# Reading a nanobody interface with FliW, mutant by mutant

The target is the flagellar assembly factor FliW from Treponema sp., or possibly one domain of it: MSEQSEIFEKKLLIEKGLLGFETITNYSLTHADLEPFMWLKAEGEKNLAFLVVDPFILFSDYEIDVDDNSLSEIDIKNPSDVVVLTILTVSKTGEEPTANLQGPVIVNKNNNKAIQVVLSDPRWMTKHSITNQLETRGA

The starting nanobody is: EVQLVESGGGQVETGGSLRLSCQASGSTFGILLMAWFRQRPGKEREFVATIWPSSSRATYGSSVKGRFTISRDNAKSTVYLQMNSLKPEDTAVYYCYAITSYGESWGQGTQVTVSS

Co-folded model of the target and the binder:
């Protein structure tokens, strides 16, 4: 029997929460109707959800160096257990959409524990323009 | 809060062409992407094409690549689907789709029928 419904919806435990939302630890991760987008929804909070994507799809030169303490907090044993999500934001003021490349969410796909980390690499910003990256990639 | 209205569907012979339009209205700020999907008779809804807002970069489903072209007119808040070299298996209801920071929106669909 296929387990594809579990692939399309996962319960995540983010024990330390997300930045700015540290008291909320239970989330669900579901696919949007358009690949590769997903929704990271706070359980118990009707109006709190984040649009997320695997940043490597949008930014081919993206690199992460996550400290061993953060990886051990979510029991990462192998690099292949890691899923990376970045939060997308679309401004109400008509600004271009951005991705938080400095603060990715690292997920252990085997136990569904996750942690948001803050990368020290100065290349990665909290509001990295998606549009500018896509336009330069076309060259 | 985004409304999507498709138009341009109809009947066409095999090998013919049609151009679909989708106009977005309402709170169109915050639209990240727009796309076309279709539902063929007896099949599940499937991806057809998407377009990035500022780069005009497009992605296509494998069954339509090379025959369909998606485009956007930002001034009109409108996305188009140019369908060339149509086949009977392209017969479907075509749906416009938008994704925003708050959720996803679907149009009501427009029927395309390709006669043999």
């Amino acid at each position: 029997m296929s387990e594809q419904s579990e692939i399309f919806e996962k319960k995540l435990l983010i024990e330390k929460g997300l930045l700015g939302f540290e008291t909320i630890t239970n989330y669900s991760l579901t696919h949007a109707d358009l690949e590769p987008f997903m929704w990271l929804k706070a359980e118990g909070e009707k109006n709190l959800a984040f649009l997320v994507v695997d940043p490597f799809i949008l930014f081919s030169d993206y690199e992460i160096d996550v400290d061993d303490n953060s990886l051990s907090e979510i029991d990462i044993k192998n690099p292949s257990d890691v899923v990376v999500l970045t939060i997308l934001t679309v401004s109400k003021t008509g600004e271009e959409p951005t991705a938080n490349l400095q603060g990715p969410v690292i997920v252990n796909k085997n136990n569904n524990k996750a942690i948001q980390v803050v990368l020290s690499d100065p290349r990665w910003m909290t509001k990295h323009s998606i549009t500018n990256q896509l336009e330069t990639r076309g060259a | 809060e985004v409304q999507l209205v498709e138009s341009g569907g109809g009947q066409v012979e095999t090998g013919g062409s049609l151009r679909l339009s989708c106009q977005a209205s309402g709170s169109t700020f915050g639209i990240l992407l727009m796309a076309w999907f279709r539902q063929r008779p007896g099949k599940e809804r499937e991806f057809v094409a998407t377009i990035w807002p500022s780069s005009s970069r497009a992605t296509y489903g494998s069954s339509v690549k090379g025959r369909f072209t998606i485009s956007r007119d930002n001034a009109k808040s409108t996305v188009y689907l140019q369908m060339n070299s149509l086949k009977p298996e392209d017969t479907a209801v075509y749906y416009c789709y938008a994704i925003t920071s708050y959720g996803e929106s679907w149009g009501q669909g427009t029927q395309v029928t390709v006669s043999s």

Residues are numbered sequentially along each chain, not by an antibody scheme. All structures here are computed, and every change in binding is a prediction rather than a measurement.

The site combines a FliW loop carrying Asp33, Leu34 and Phe37 with strands carrying Trp39, Leu51, Val90 and Pro97. All three of the nanobody's binding loops (CDRs) and part of its framework meet this largely hydrophobic surface. Each mutant is made from, and compared with, the parent sequence, meaning the best design so far.

## 1. Ser55Gly and Thr100Gly

Ser55 in CDR2 has no stable partner, while Thr100 in CDR3 grazes FliW's Trp39 and Leu51. The mutant comes out ahead in the prediction and becomes the parent sequence. Gly100 only skims the target's Trp39, and Gly55 stays free. Contacts do not explain the gain, though glycine may let the loops settle more easily.

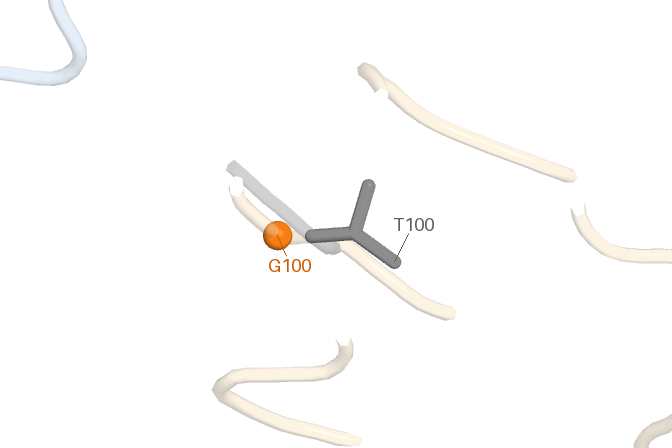
Thr100Gly with no target residue near enough to draw, in close-up colours of gray for old side chains, orange for new and blue for the target. Throughout, dashed lines are the polar contacts of just the one model drawn; the text goes by what most predictions agree on, which may be fewer bonds.

## 2. Phe29Tyr, Leu32Arg and Pro53Lys

In CDR1, Phe29 rests on FliW's Lys92 and Leu32 on its Phe37, Val90 and Pro97. Pro53 in CDR2 has no lasting contact. The prediction puts this mutant far behind, without a reliable binding pose. Forcing a charged arginine into a hydrophobic patch is a plausible cause, though it is not tested alone.

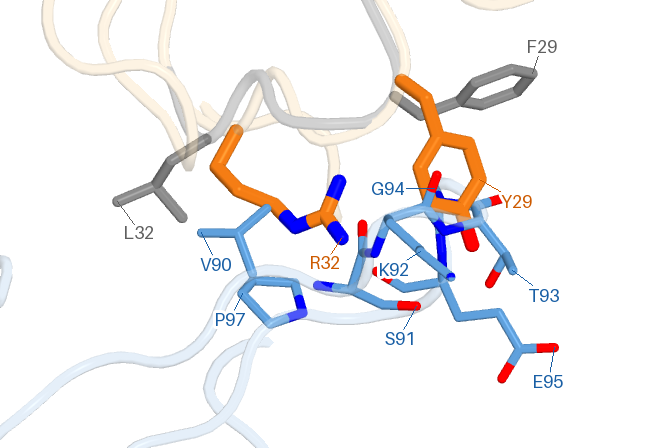
Leu32Arg and Phe29Tyr overlaid on the parent's pose, near target Val90, Lys92 and Pro97.

## 3. Leu32Asn and Ala35Trp

Leu32 lies against that same target patch, and Ala35 makes no regular contact with FliW. This mutant also falls far behind, and the model cannot place it with confidence. Asparagine may be too polar for the patch, or the bulky tryptophan may disturb the nanobody's own packing.

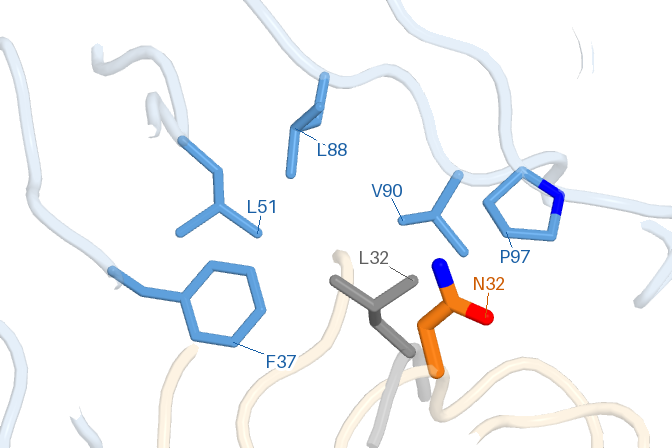
Leu32Asn overlaid on the parent's pose, among target Phe37, Leu51, Leu88, Val90 and Pro97.

## 4. Phe29Tyr and Gly103Arg

Phe29 leans on FliW's Lys92, and Gly103 in CDR3 brushes its Trp39. The pair comes out behind in the prediction. Both contacts survive, but the pose moves and the nanobody's Ser101 gains a hydrogen bond to the target's Val90 backbone. An added hydrogen bond does not guarantee better predicted binding.

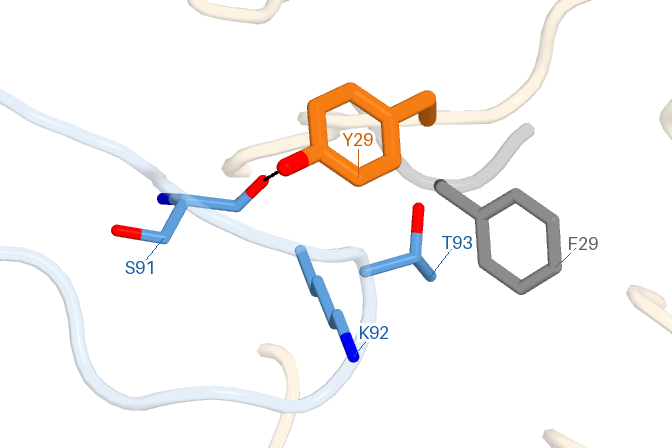
Phe29Tyr beside target Ser91, Lys92 and Thr93, with the parent overlaid on the new pose.

## 5. Phe29Met, Ile31Leu, Tyr97Phe and Ser101Ala

Phe29 contacts FliW's Lys92, while Ile31 and Ser101 graze its Val90. Tyr97 in CDR3 covers the target's Asp33 and Leu34 and hydrogen-bonds to the Leu34 backbone. In the prediction, the mutant trails its parent. Ala101 sits more snugly on Val90, and Phe97 keeps the packing but loses the hydrogen bond. No single mutation can be blamed.

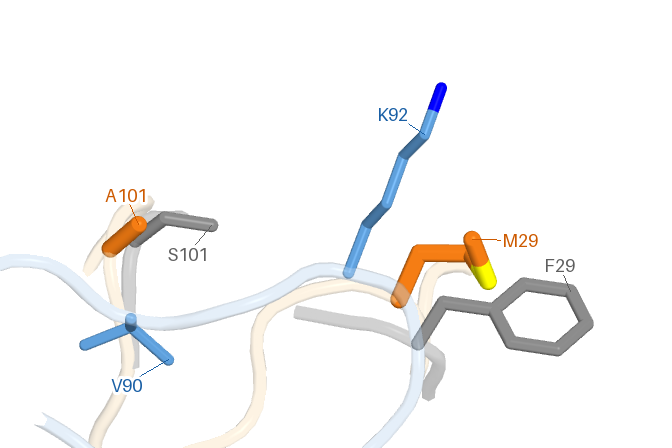
Phe29Met and Ser101Ala near target Val90 and Lys92, with the parent overlaid on the new pose.

## 6. Tyr97Trp and Ser101Tyr

Tyr97 again starts on FliW's Asp33 and Leu34, and Ser101 at the edge of its Val90. Predicted binding comes out behind. Trp97 packs without the hydrogen bond, and Tyr101 reaches the target's Lys92. The nanobody's Phe29 trades that lysine for a backbone hydrogen bond with target Gly94, while its Leu33 and Trp52 lose FliW's Leu34 and Ile130, respectively. The larger rings seem to unsettle their surroundings.

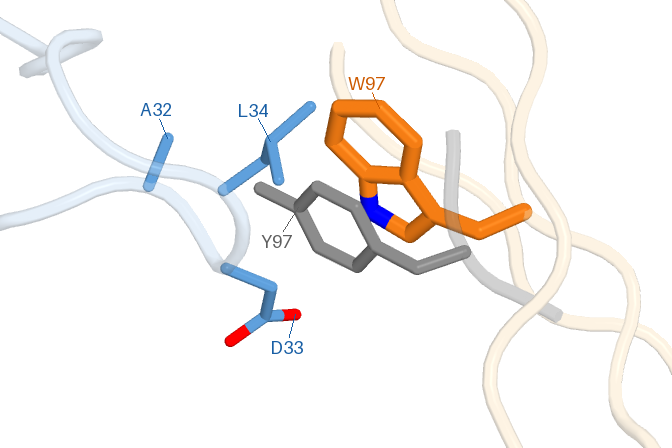
Tyr97Trp against target Ala32, Asp33 and Leu34.

## 7. Pro53Lys, Ser56Gly, Ile99Leu and Ser101Asp

Pro53 has no regular partner, Ser56 skims FliW's Glu135, and Ser101 skims its Val90. Ile99 in CDR3 sits on the target's Phe37, Trp39 and Leu51. This mutant comes out far ahead in the prediction and is the new parent sequence.

Asp101 hydrogen-bonds to FliW's Thr89 and Val90 backbone, Leu99 keeps its Phe37 and Leu51, Lys53 approaches its Glu95, and Gly56 is free. The nanobody's Leu32 exchanges target Phe37 for Leu51 and Leu88, Trp52 picks up that Phe37, and Tyr97 loses its hydrogen bond. A polar anchor on the strand beside rearranged hydrophobic packing may explain the gain, but the mutations share the credit.

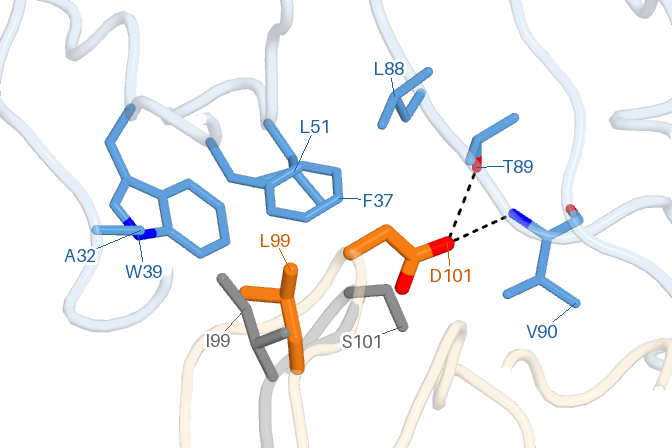
Ile99Leu and Ser101Asp with target Phe37, Trp39, Leu51, Thr89 and Val90.

## 8. Tyr97His, Gly100His and Glu104Leu

Tyr97 covers FliW's Asp33 and Leu34, and Gly100 brushes its Trp39 and Leu51. Glu104 in CDR3 packs on the target's Ala32, Asp33 and Trp39, hydrogen-bonding to Trp39 and the Asp33 backbone despite the nearby like charge. The mutant lands far behind, with no dependable predicted pose. Leucine's side chain cannot make hydrogen bonds, which may outweigh any relief from repulsion, though the histidines could also contribute.

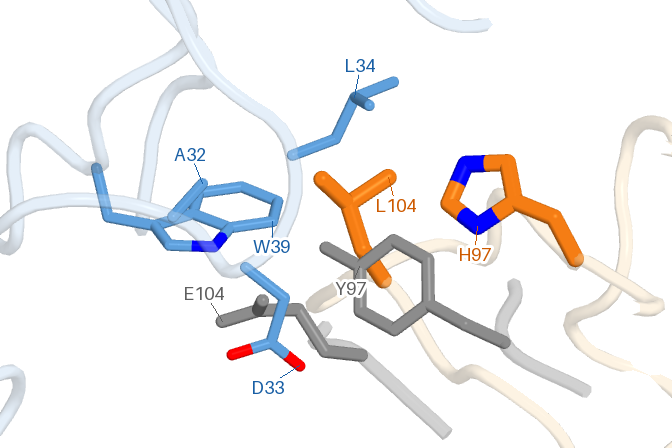
Glu104Leu and Tyr97His near target Ala32, Asp33, Leu34 and Trp39.

## 9. Phe29Leu, Gly30Asn, Leu32Phe and Leu99Tyr

Phe29 rests on FliW's Lys92 and Gly30 grazes its Val90. Leu32 contacts the target's Leu51, Leu88, Val90 and Pro97, with Leu99 alongside on Phe37 and Leu51. The prediction leaves this mutant far behind and its pose uncertain. Aromatic rings may overfill the space that the leucines occupy.

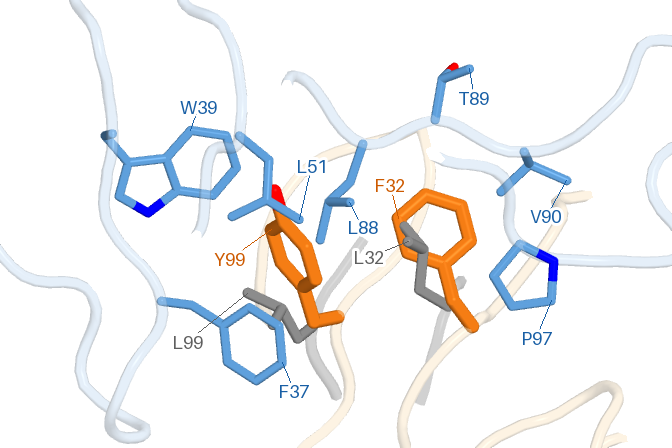
Leu32Phe and Leu99Tyr overlaid on the parent's pose, near target Phe37, Leu51, Leu88 and Val90.

## 10. Leu33Ile, Tyr97Phe and Gly100Glu

Leu33 in CDR1 packs against FliW's Leu34 and Phe37, Tyr97 against its Asp33 and Leu34, and Gly100 lies lightly by its Trp39 and Leu51. The mutant comes out behind in the prediction. Unchanged partners leave the loss unexplained, although a charge near hydrophobic residues or isoleucine's different branching could be costly.

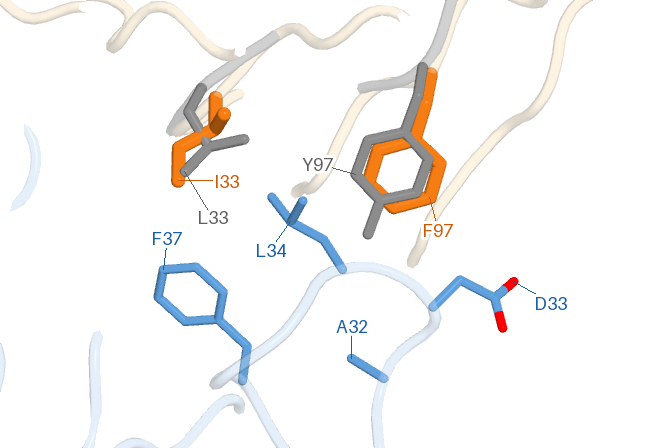
Tyr97Phe and Leu33Ile beside target Asp33, Leu34 and Phe37.

## 11. Thr50Lys, Ser54Thr and Tyr97Phe

In CDR2, Thr50 grazes FliW's Leu34, and Ser54 its Glu96 and Pro97. Tyr97 lies on the target's Asp33 and Leu34. This combination moves ahead in the prediction and becomes the parent sequence. Thr54 now packs on FliW's Glu96 and Pro97, Lys50 skims its Leu34 and Glu35, and Phe97 keeps tyrosine's partners. Lys53 also forms a salt bridge with target Glu95, so a closer CDR2 fit to this acidic edge is a likely reason.

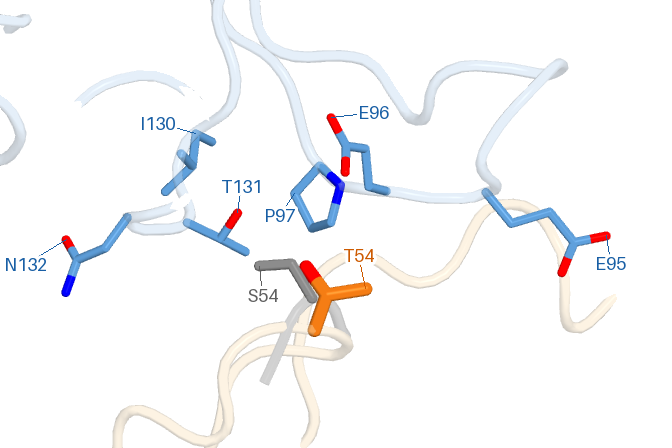
Ser54Thr near target Glu95, Glu96 and Pro97.

## 12. Leu32Ser and Arg57Thr

Leu32 sits among FliW's Leu51, Leu88, Val90 and Pro97, whereas Arg57 has no consistent partner. Predicted binding drops far behind. In a shifted pose, Ser32 retains only the target's Val90, hydrogen-bonding to its backbone, and Thr57 bonds to its Glu135. Other hydrogen bonds appear, but the Lys53 salt bridge and some packing by the nanobody's Leu33 and Trp52 disappear. Polar contacts seem a poor substitute for leucine's hydrophobic bulk.

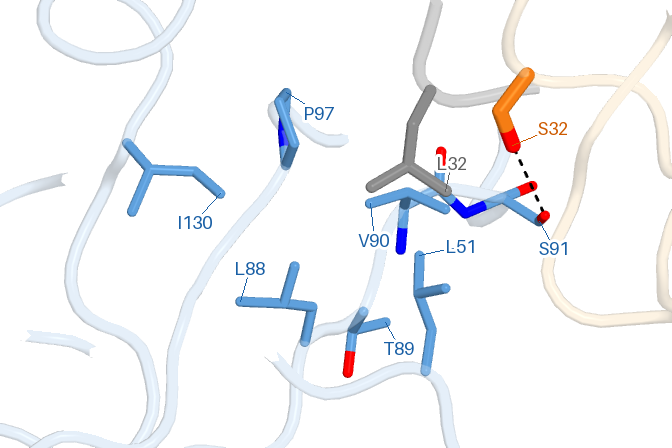
Leu32Ser among target Leu51, Leu88, Val90 and Pro97.

## 13. Ile31Leu, Gly100Glu and Gly103Asn

Ile31 brushes FliW's Val90, both glycines brush its Trp39, and Gly100 also skims its Leu51. The mutant finishes far behind in the prediction. The new residues keep those light contacts and small gains appear elsewhere, but Leu32 loses target Leu51 and Leu88, and Lys53 leaves target Pro97. Replacing the glycines may reshape CDR3 and loosen nearby packing.

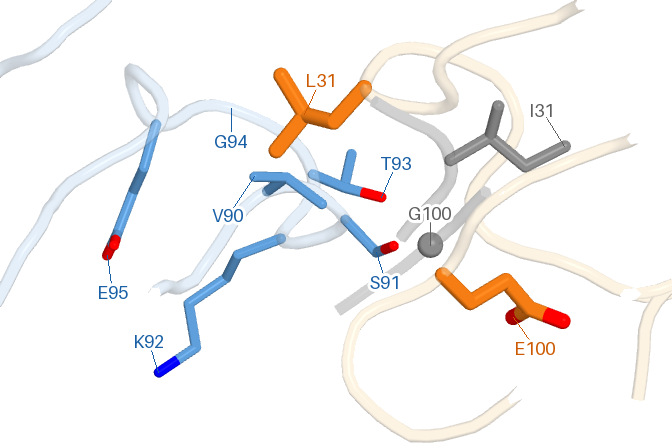
Ile31Leu and Gly100Glu, with target Val90 through Glu95 and the parent overlaid on the new pose.

## 14. Lys53Arg, Leu99Phe and Tyr102Phe

Lys53 pairs with FliW's Glu95 and rests on its Pro97. Leu99 packs on the target's Phe37 and Leu51, and Tyr102 skims its Trp39. Conservative as they look, these mutations come out far behind, with no trustworthy predicted pose. As in mutant 9, a ring at position 99 may be too large, though neither mutant isolates it.

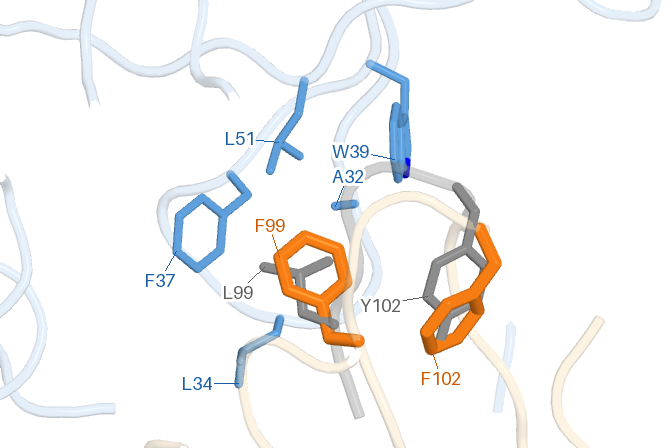
Leu99Phe and Tyr102Phe near target Phe37, Trp39 and Leu51.

## 15. Gly30Ser and Phe97Tyr

Gly30 grazes FliW's Val90, and Phe97 covers its Asp33 and Leu34. The mutant comes out about level in the prediction, so the parent sequence stays. Contacts are unchanged, suggesting that the hydroxyl at position 97 matters little here and that mutant 11 owes its gain mainly to CDR2.

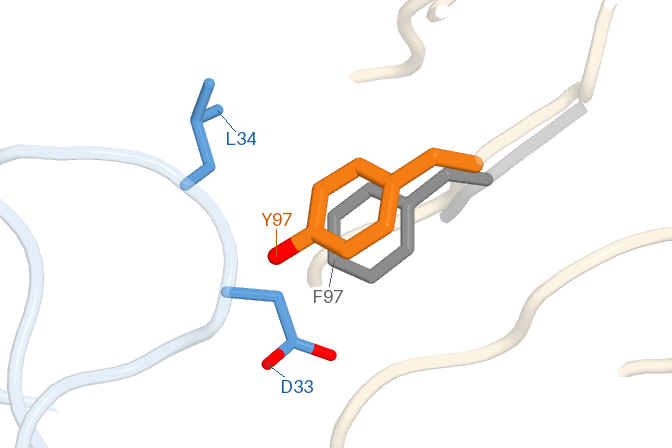
Phe97Tyr against target Asp33 and Leu34.

## What FliW asks of a binder

The best design is mutant 11, which also carries the mutations of mutants 1 and 7. It comes out far ahead of the start in the prediction, with a confidently modelled interface.

Its sequence is: EVQLVESGGGQVETGGSLRLSCQASGSTFGILLMAWFRQRPGKEREFVAKIWKTGGRATYGSSVKGRFTISRDNAKSTVYLQMNSLKPEDTAVYYCFALGDYGESWGQGTQVTVSS

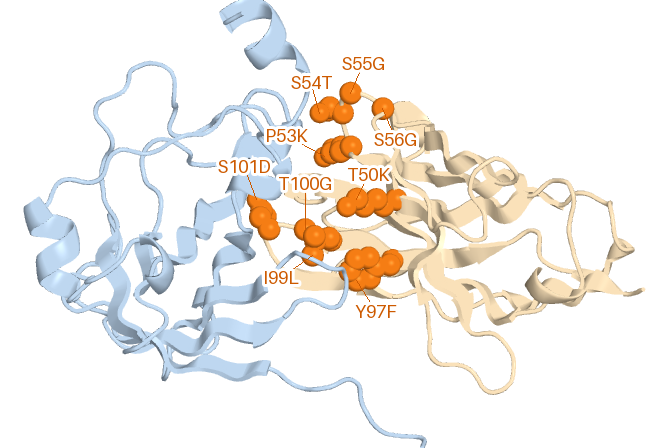
The final complex, with FliW pale blue, the nanobody pale orange and side chains that differ from the start as orange spheres.

The predictions favor a hydrophobic centre of moderate size: Leu32 on FliW's Leu51, Leu88, Val90 and Pro97, and Leu99 on its Phe37 and Leu51. The nanobody's Leu33, Phe37, Phe47 and either phenylalanine or tyrosine at 97 surround target Leu34, while Trp52 covers target Phe37, Pro97 and Ile130.

Around this centre, they favor matched polar groups. Asp101 bonds to FliW's Val90 backbone, Lys53 pairs with its Glu95, and Thr54 fits against its Glu96 and Pro97. Glu104 and Trp106 hydrogen-bond around the target's Asp33.

Although mutations are only tested in groups, the pattern argues against polar or aromatic residues at binder position 32, rings at 99, replacing Gly100 or Gly103, and giving up Glu104 merely because it sits near a like charge.